# Tuning a two-helix minibinder against phenolic acid decarboxylase

The target is phenolic acid decarboxylase, an enzyme that removes carbon dioxide from plant compounds such as ferulic acid.

Target sequence: MENFIGSHMIYTYENGWEYEIYIKNDHTIDYRIHSGMVAGRWVRDQEVNIVKLTEGVYKVSWTEPTGTDVSLNFMPNEKRMHGIIFFPKWVHEHPEITVCYQNDHIDLMEESREKYETYPKYVVPEFAEITFLKNEGVDNEEVISKAPYEGMTDDIRAGRL

The site combines the target's helical residues P95 to I97, D104, H105 and L108 with the V99 to Y101 loop, a patch around A39, G40 and W42, and the K146 to E150 loop. Facing it is a 63-residue binder made of two helices.

Starting binder: GAEQEARDILREARYYLNWLRRNVDLNSPVAQEAERIQLAAKRRRYEDALRRAREERRRGGRR

Here is the predicted structure of the unmutated complex.
Amino acid sequence: MENFIGSHMIYTYENGWEYEIYIKNDHTIDYRIHSGMVAGRWVRDQEVNIVKLTEGVYKVSWTEPTGTDVSLNFMPNEKRMHGIIFFPKWVHEHPEITVCYQNDHIDLMEESREKYETYPKYVVPEFAEITFLKNEGVDNEEVISKAPYEGMTDDIRAGRL
Amino acid sequence: GAEQEARDILREARYYLNWLRRNVDLNSPVAQEAERIQLAAKRRRYEDALRRAREERRRGGRR
């Protein structure tokens, strides 16, 4: 796990959608979504499971308050990742409920999970390219500290953030 | 500082409203309730940031 903990990454899907993750420590991530269907969503202090599968391959997995399950495999030396997201039916149908700073709205996420249908889940498996990678150290609260804005990924790549 | 934080919150609210216009039926009761709840939380954060910005100006403006 040397050098993986503390990784700040942007991974870009083939359709150009950009997602950002910070591996804050060995059990916590922060993430921020810059484009795509749920652009504007950001989360801090998401508890995760992290496993080194083999040399250069790291698996990060978690369950969200919405009931969404996520498993990501990062290959930083290859600049590649593969992710699979299992969206509850309601998250796919009403993404507007989830496009927020979720930490301020945990009650809304949990209430929505109880109110709306989870099954059948909408499952999205995709490869993406790691298009930004920098180690920002462990437990750095400055890395993902605000909501996404238009042009933020350019600012991140340029070191302006 | 707290003044920049307030500006960031306004930008966040504008981003969210633009996202809603592009992606959802604004006549939907689900969308209206989500908007109400989320904008109320953003308003609370904004007011807190403005309060802190005023305190920062008081501490720095004394001379």

All structures and outcomes here come from a prediction model, and real binding may differ. A script chooses the mutations, always in the binder. Each mutant is built from the best design so far and compared with it.

1. Q: What happens with Y15→Q, Y16→F and I37→V? A: Computed binding goes down. In the starting design, Y15 rests on the target's A39, G40 and Y149, Y16 on its V99, and I37 on its L108. All three side chains shrink and the mutant cannot be placed reliably, so lost packing is a plausible cause.

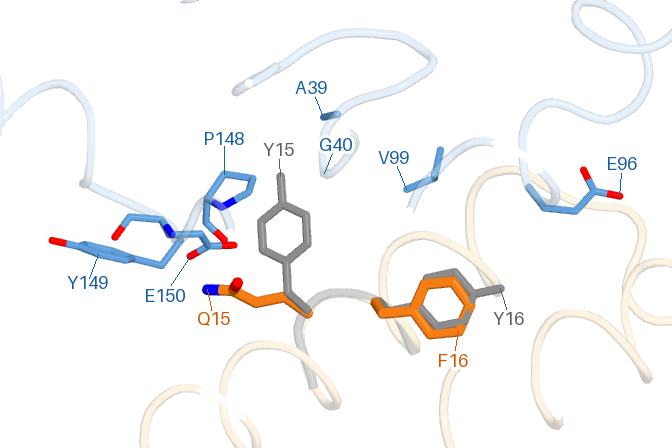
Y15→Q and Y16→F laid onto the earlier pose near target A39, G40, V99 and Y149, with old side chains gray, new ones orange and target residues blue. Throughout, dashed lines are the polar contacts of just the one model drawn; only those that persist from model to model count as bonds in the text.

2. Q: How about E12→D, Y15→F and V30→F? A: Predicted affinity decreases, and the binder's position becomes uncertain. Aspartate shortens the side chain that meets the target's A147, and position 15 loses its hydroxyl. On helix 2, a large ring replaces the valine against target H94 and I97. Crowding there is possible, but no mutation is tested alone.

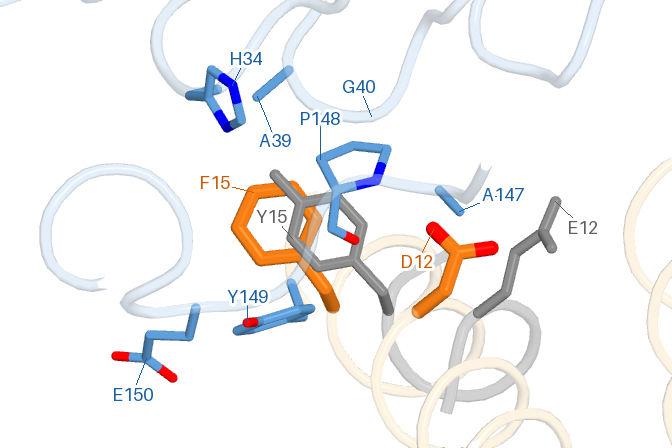
Y15→F and E12→D beside target A39, G40, A147 and Y149.

3. Q: What do E12→K and Y15→D do on helix 1? A: The modelled interface deteriorates, leaving no dependable pose. Lysine reverses the charge beside the target's A147, next to its positive K146. Aspartate puts a small charged group where a ring covered target A39, G40 and Y149, which probably costs packing.

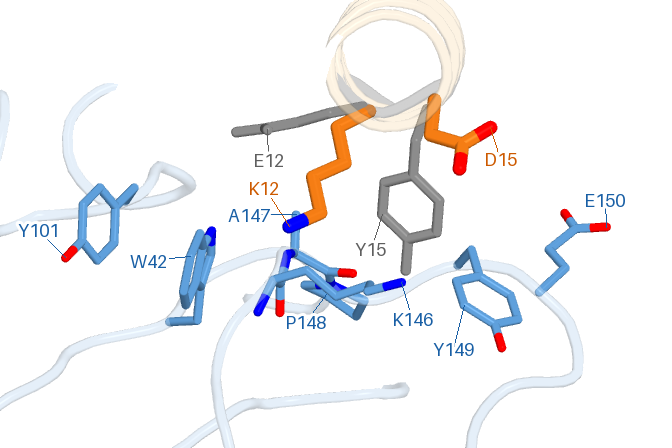
Y15→D and E12→K laid onto the earlier pose near target W42, K146, A147 and Y149.

4. Q: What comes of R14→E and A41→G? A: Predicted affinity rises sharply. Position 14 has no lasting target contact before or after, and position 41 only grazes the target's H105 either way. The gains appear elsewhere: binder E12 now hydrogen-bonds to and packs against target W42, and binder Y16 hydrogen-bonds to the backbone of target E96. The binder may sit slightly differently, though the contacts do not show why. Both mutations are carried forward.

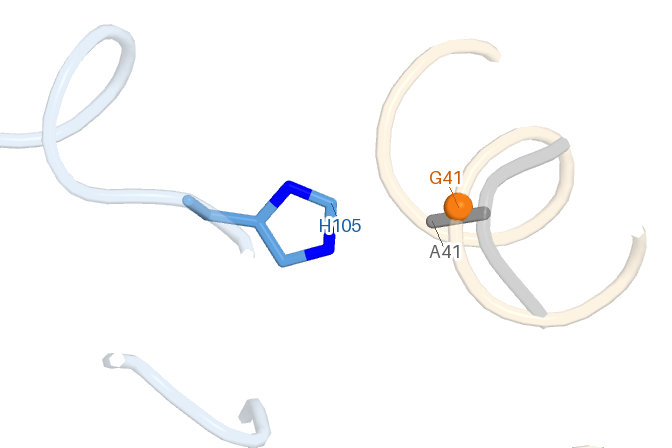
A41→G beside target H105.

5. Q: How does the binder take R11→Q, L20→M and A34→K? A: Computed binding goes down steeply, with no clear docking position. R11 lay against the target's Y149, despite the like charge of K146 nearby, while L20 only brushed target E96. A34 sat against target E96 and I97, where a long lysine may not fit.

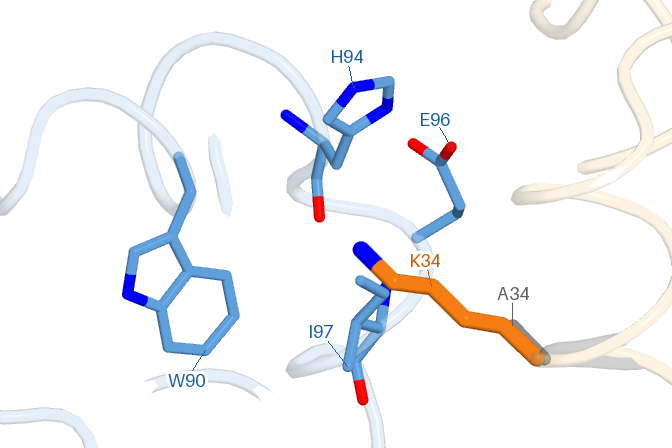
A34→K laid onto the earlier pose near target H94, E96 and I97.

6. Q: What about V30→L and A31→I, neighbours on helix 2? A: Predicted affinity falls a long way, and the model cannot settle on a pose. V30 packed against the target's H94 and I97, and A31 lightly touched its E96. Both replacements stay hydrophobic but add bulk, suggesting that room is limited here.

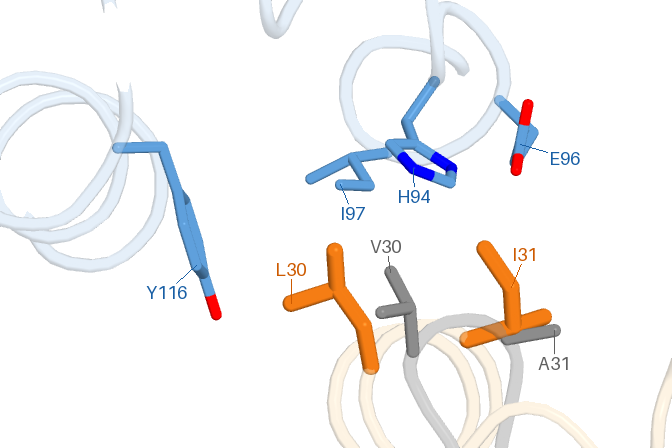
V30→L and A31→I beside target H94, E96 and I97.

7. Q: What follows from Y15→F with Q38→N? A: The modelled interface deteriorates markedly. F15 keeps the target's A39 and G40 and adds Y149. Q38 hydrogen-bonded to the backbone of target E96 and I97 and packed on C100 and H105, whereas the shorter N38 bonds to the backbone of V99 instead. Binder E12 also loses its packing on target W42, and binder Y16 its bond to target E96. These losses may contribute.

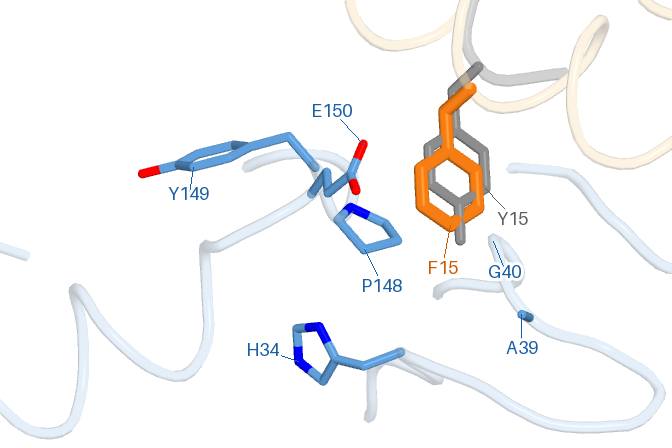
Y15→F beside target A39, G40 and Y149.

8. Q: Where do R11→Y, Y16→E and G41→S lead? A: Predicted affinity decreases greatly, and no trustworthy pose emerges. Position 16 trades a ring on the target's V99 for a negative charge near its E96, a likely source of repulsion. Tyrosine also replaces the flexible arginine against target Y149, and serine adds a side chain near target H105.

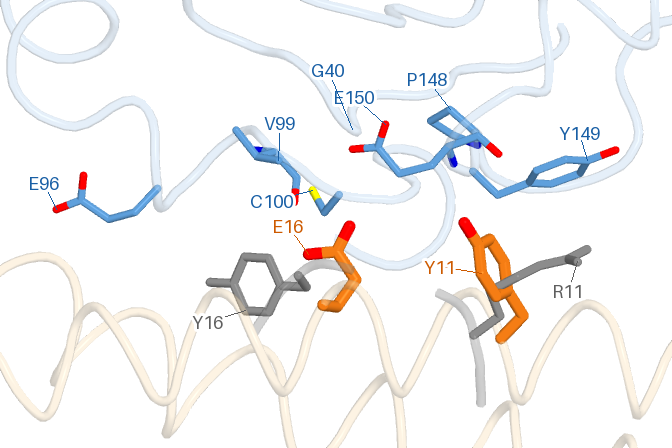
Y16→E and R11→Y laid onto the earlier pose near target E96, V99 and Y149.

9. Q: What is the effect of R11→K and A31→P? A: Computed binding goes down by a wide margin, and the placement is unreliable. Lysine keeps the positive charge near the target's K146 and Y149. Proline, lacking a backbone NH, could distort helix 2 beside target E96 and seems the likelier cause.

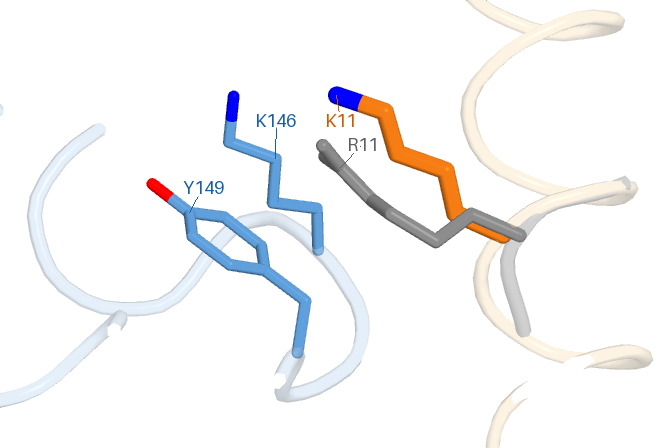
R11→K beside target K146 and Y149.

10. Q: What if Y15→F and Q38→N come with E35→M? A: Predicted affinity holds about level, so the best design so far stays. F15 spreads from the target's A39 and G40 onto P148, Y149 and E150, and N38 again bonds to the target's V99 backbone. Binder E12 and Y16 lose their hydrogen bonds. Only E35→M separates this from mutant 7, yet neither residue at 35 holds a target contact, so the reason for the difference is unclear.

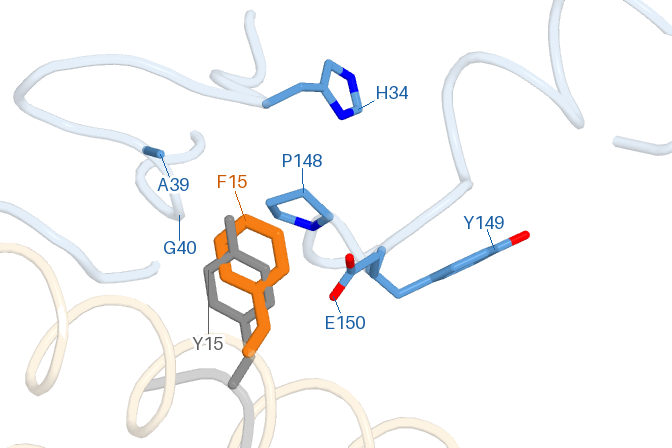
Y15→F beside target A39, G40, P148, Y149 and E150.

11. Q: How do R11→A, Y15→F and A53→M fare? A: Predicted affinity falls. F15 covers the target's A39 and G40 just as tyrosine did, and position 53 stays off the interface. Alanine at 11 removes the like charge near target K146 but also the packing on Y149, which suggests that the packing matters more.

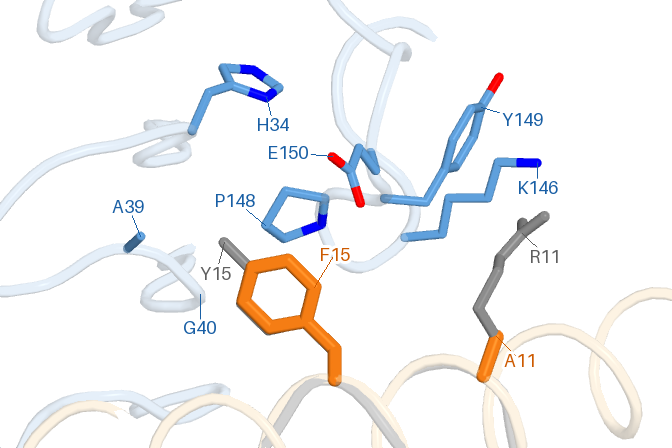
Y15→F and R11→A beside target A39, G40, K146 and Y149.

12. Q: And A2→G, Y15→F and R59→S? A: Computed binding is essentially unchanged, and the mutations are not kept. Positions 2 and 59 lie near the binder's ends, with no stable target contacts. F15 still rests on the target's A39 and G40, so the tyrosine hydroxyl looks dispensable.

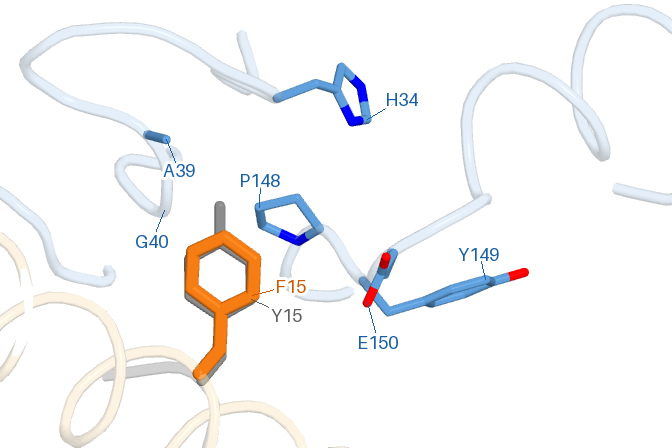
Y15→F beside target A39 and G40.

13. Q: What do Y16→W, V30→L and A34→V bring? A: The modelled interface deteriorates severely, and the pose is left in doubt. Tryptophan replaces the tyrosine that met the target's E96 backbone and V99. Positions 30 and 34, which both lean on target I97, grow too. As in mutant 6, crowding is a reasonable guess.

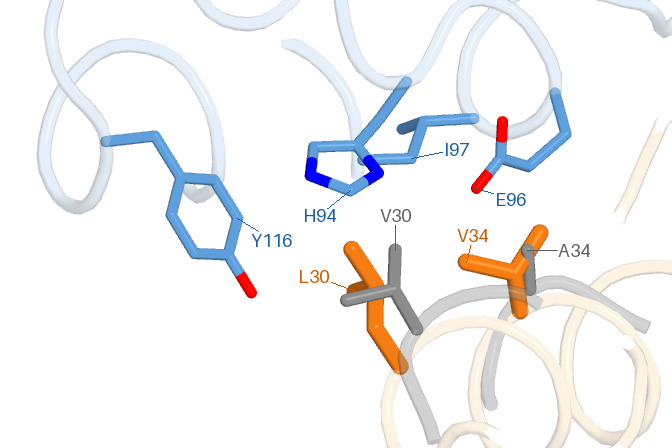
V30→L and A34→V beside target H94, E96 and I97.

14. Q: What happens with I9→V, Y15→F and K42→M? A: Predicted affinity increases. Position 9 stays out of contact, and F15 keeps the target's A39 and G40. K42 had no consistent partner, but M42 lays its nonpolar side chain on target C100, which binder Y16 now reaches too. Binder Q38 swaps its bond to the target's E96 backbone for one to H105. Extra packing on C100 may help, though no mutation is isolated. All three join the best design so far.

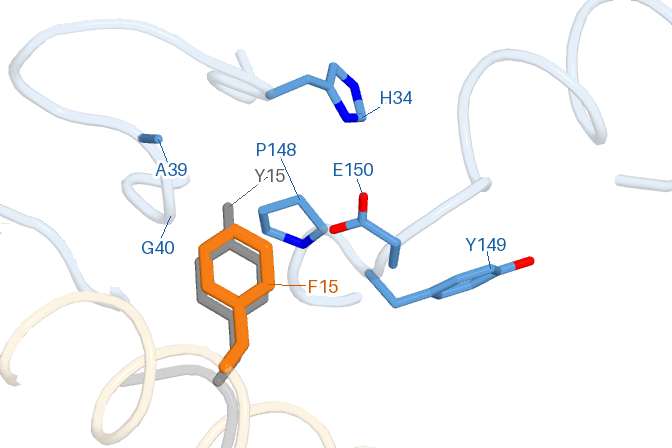
Y15→F beside target A39 and G40.

15. Q: How about Y16→R, G41→Q and R45→L? A: Computed binding goes down heavily, without a credible pose. Arginine replaces a ring packed on the target's V99 and C100, and glutamine adds bulk near its D104 and H105. R45 lay on target Y101 and formed a salt bridge with D104, which leucine cannot make. Any of these could hurt.

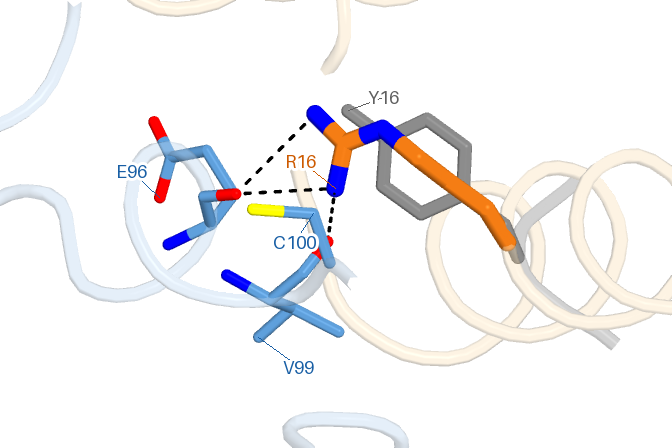
Y16→R beside target E96, V99 and C100.

16. Q: What comes of A2→G, Y16→F and Q38→N? A: The modelled interface improves. Position 2 remains out of contact. F16 lacks the hydrogen bond to the target's E96 backbone and only skims E96 and V99. N38 gives up bonds to target I97 and H105 for one to the V99 backbone, keeping its packing on C100, which binder M42 no longer touches. The contacts do not explain the gain, and since Q38→N also appears in mutants 7 and 10, its value may depend on context. All three are carried forward.

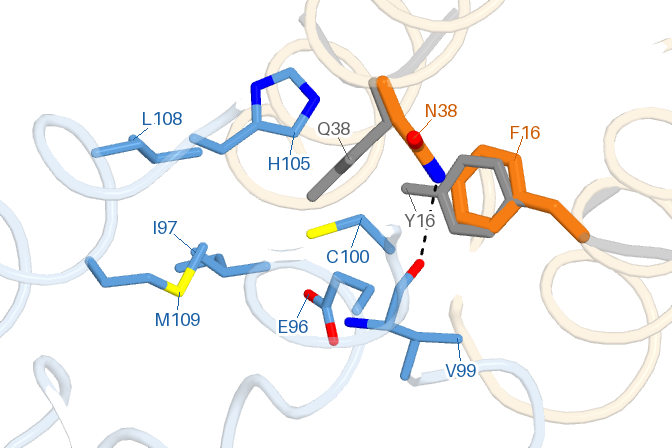
Q38→N and Y16→F beside target E96, I97, V99, C100 and H105.

17. Q: What do W19→Y, L20→N and R45→K do? A: Predicted affinity falls steeply, and the binder finds no convincing position. W19 spanned the target's A39, P95, E96 and V99, a surface tyrosine may be too small to cover. Asparagine makes position 20 polar near target E96. Lysine keeps the charge that paired with target D104 but lacks arginine's flat end for packing on Y101.

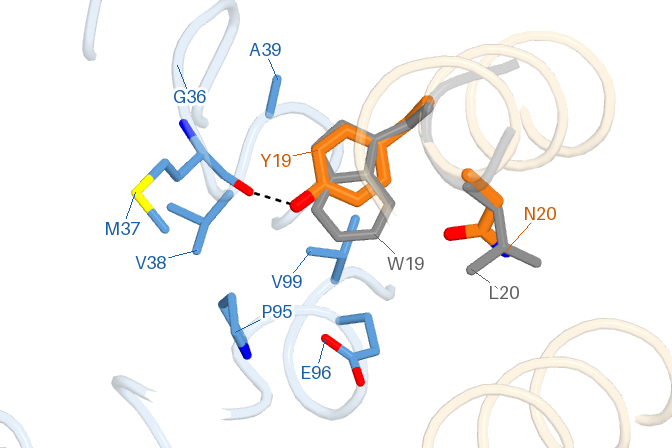
W19→Y and L20→N beside target A39, P95, E96 and V99.

18. Q: What about F16→K, A31→S and I37→L? A: Predicted affinity decreases sharply, with the pose unresolved. Lysine puts a charge where a ring skimmed the target's E96 and V99, serine adds a polar group near that same E96, and leucine reshapes the contact with target L108. Their separate effects are unknown.

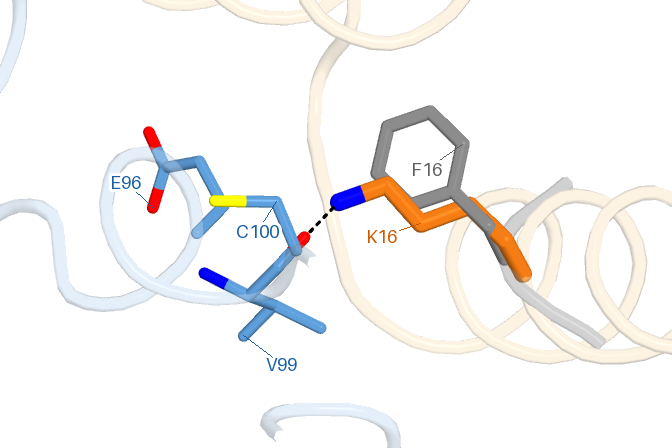
F16→K beside target E96, V99 and C100.

The overall best is mutant 16, which carries A2→G, I9→V, R14→E, Y15→F, Y16→F, Q38→N, A41→G and K42→M. Its predicted affinity is far higher than the starting design's, and its interface is modelled with confidence.

Final binder: GGEQEARDVLREAEFFLNWLRRNVDLNSPVAQEAERINLAGMRRRYEDALRRAREERRRGGRR

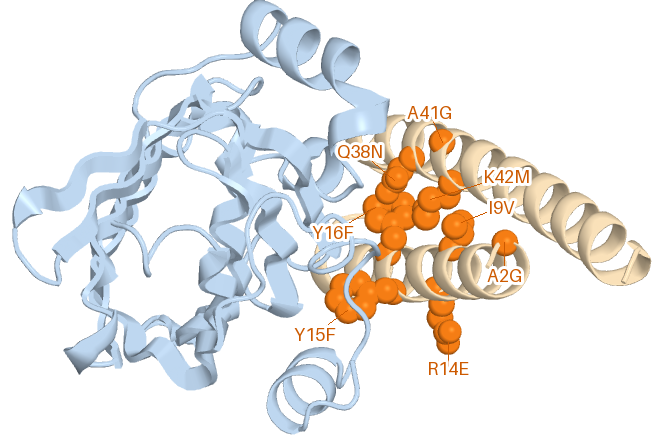
The final complex, with the target pale blue, the binder pale orange and side chains that differ from the start as orange spheres.

So what does this target want? On helix 1, the predictions favor an aromatic ring at 15 over the target's A39, G40 and Y149, and tryptophan at 19 across its A39, P95, E96 and V99. Position 16 does best as phenylalanine or tyrosine. Around these, binder D8 pairs with target K146, R11 lies on target Y149, and E12 hydrogen-bonds to target W42.

In the loop and helix 2, they favor compact nonpolar residues: V24 on the target's E96, V30 and A34 against its I97, and I37 on its L108. An amide at 38 bonds to the target's backbone, glycine suits 41, and arginine at 45 meets target Y101 and D104.

The predictions argue against extra bulk at 30, 31, 34 or 41, proline at 31, a charge at 16, and losing the ring at 15. These patterns are inferences, because every mutant changes several residues at once.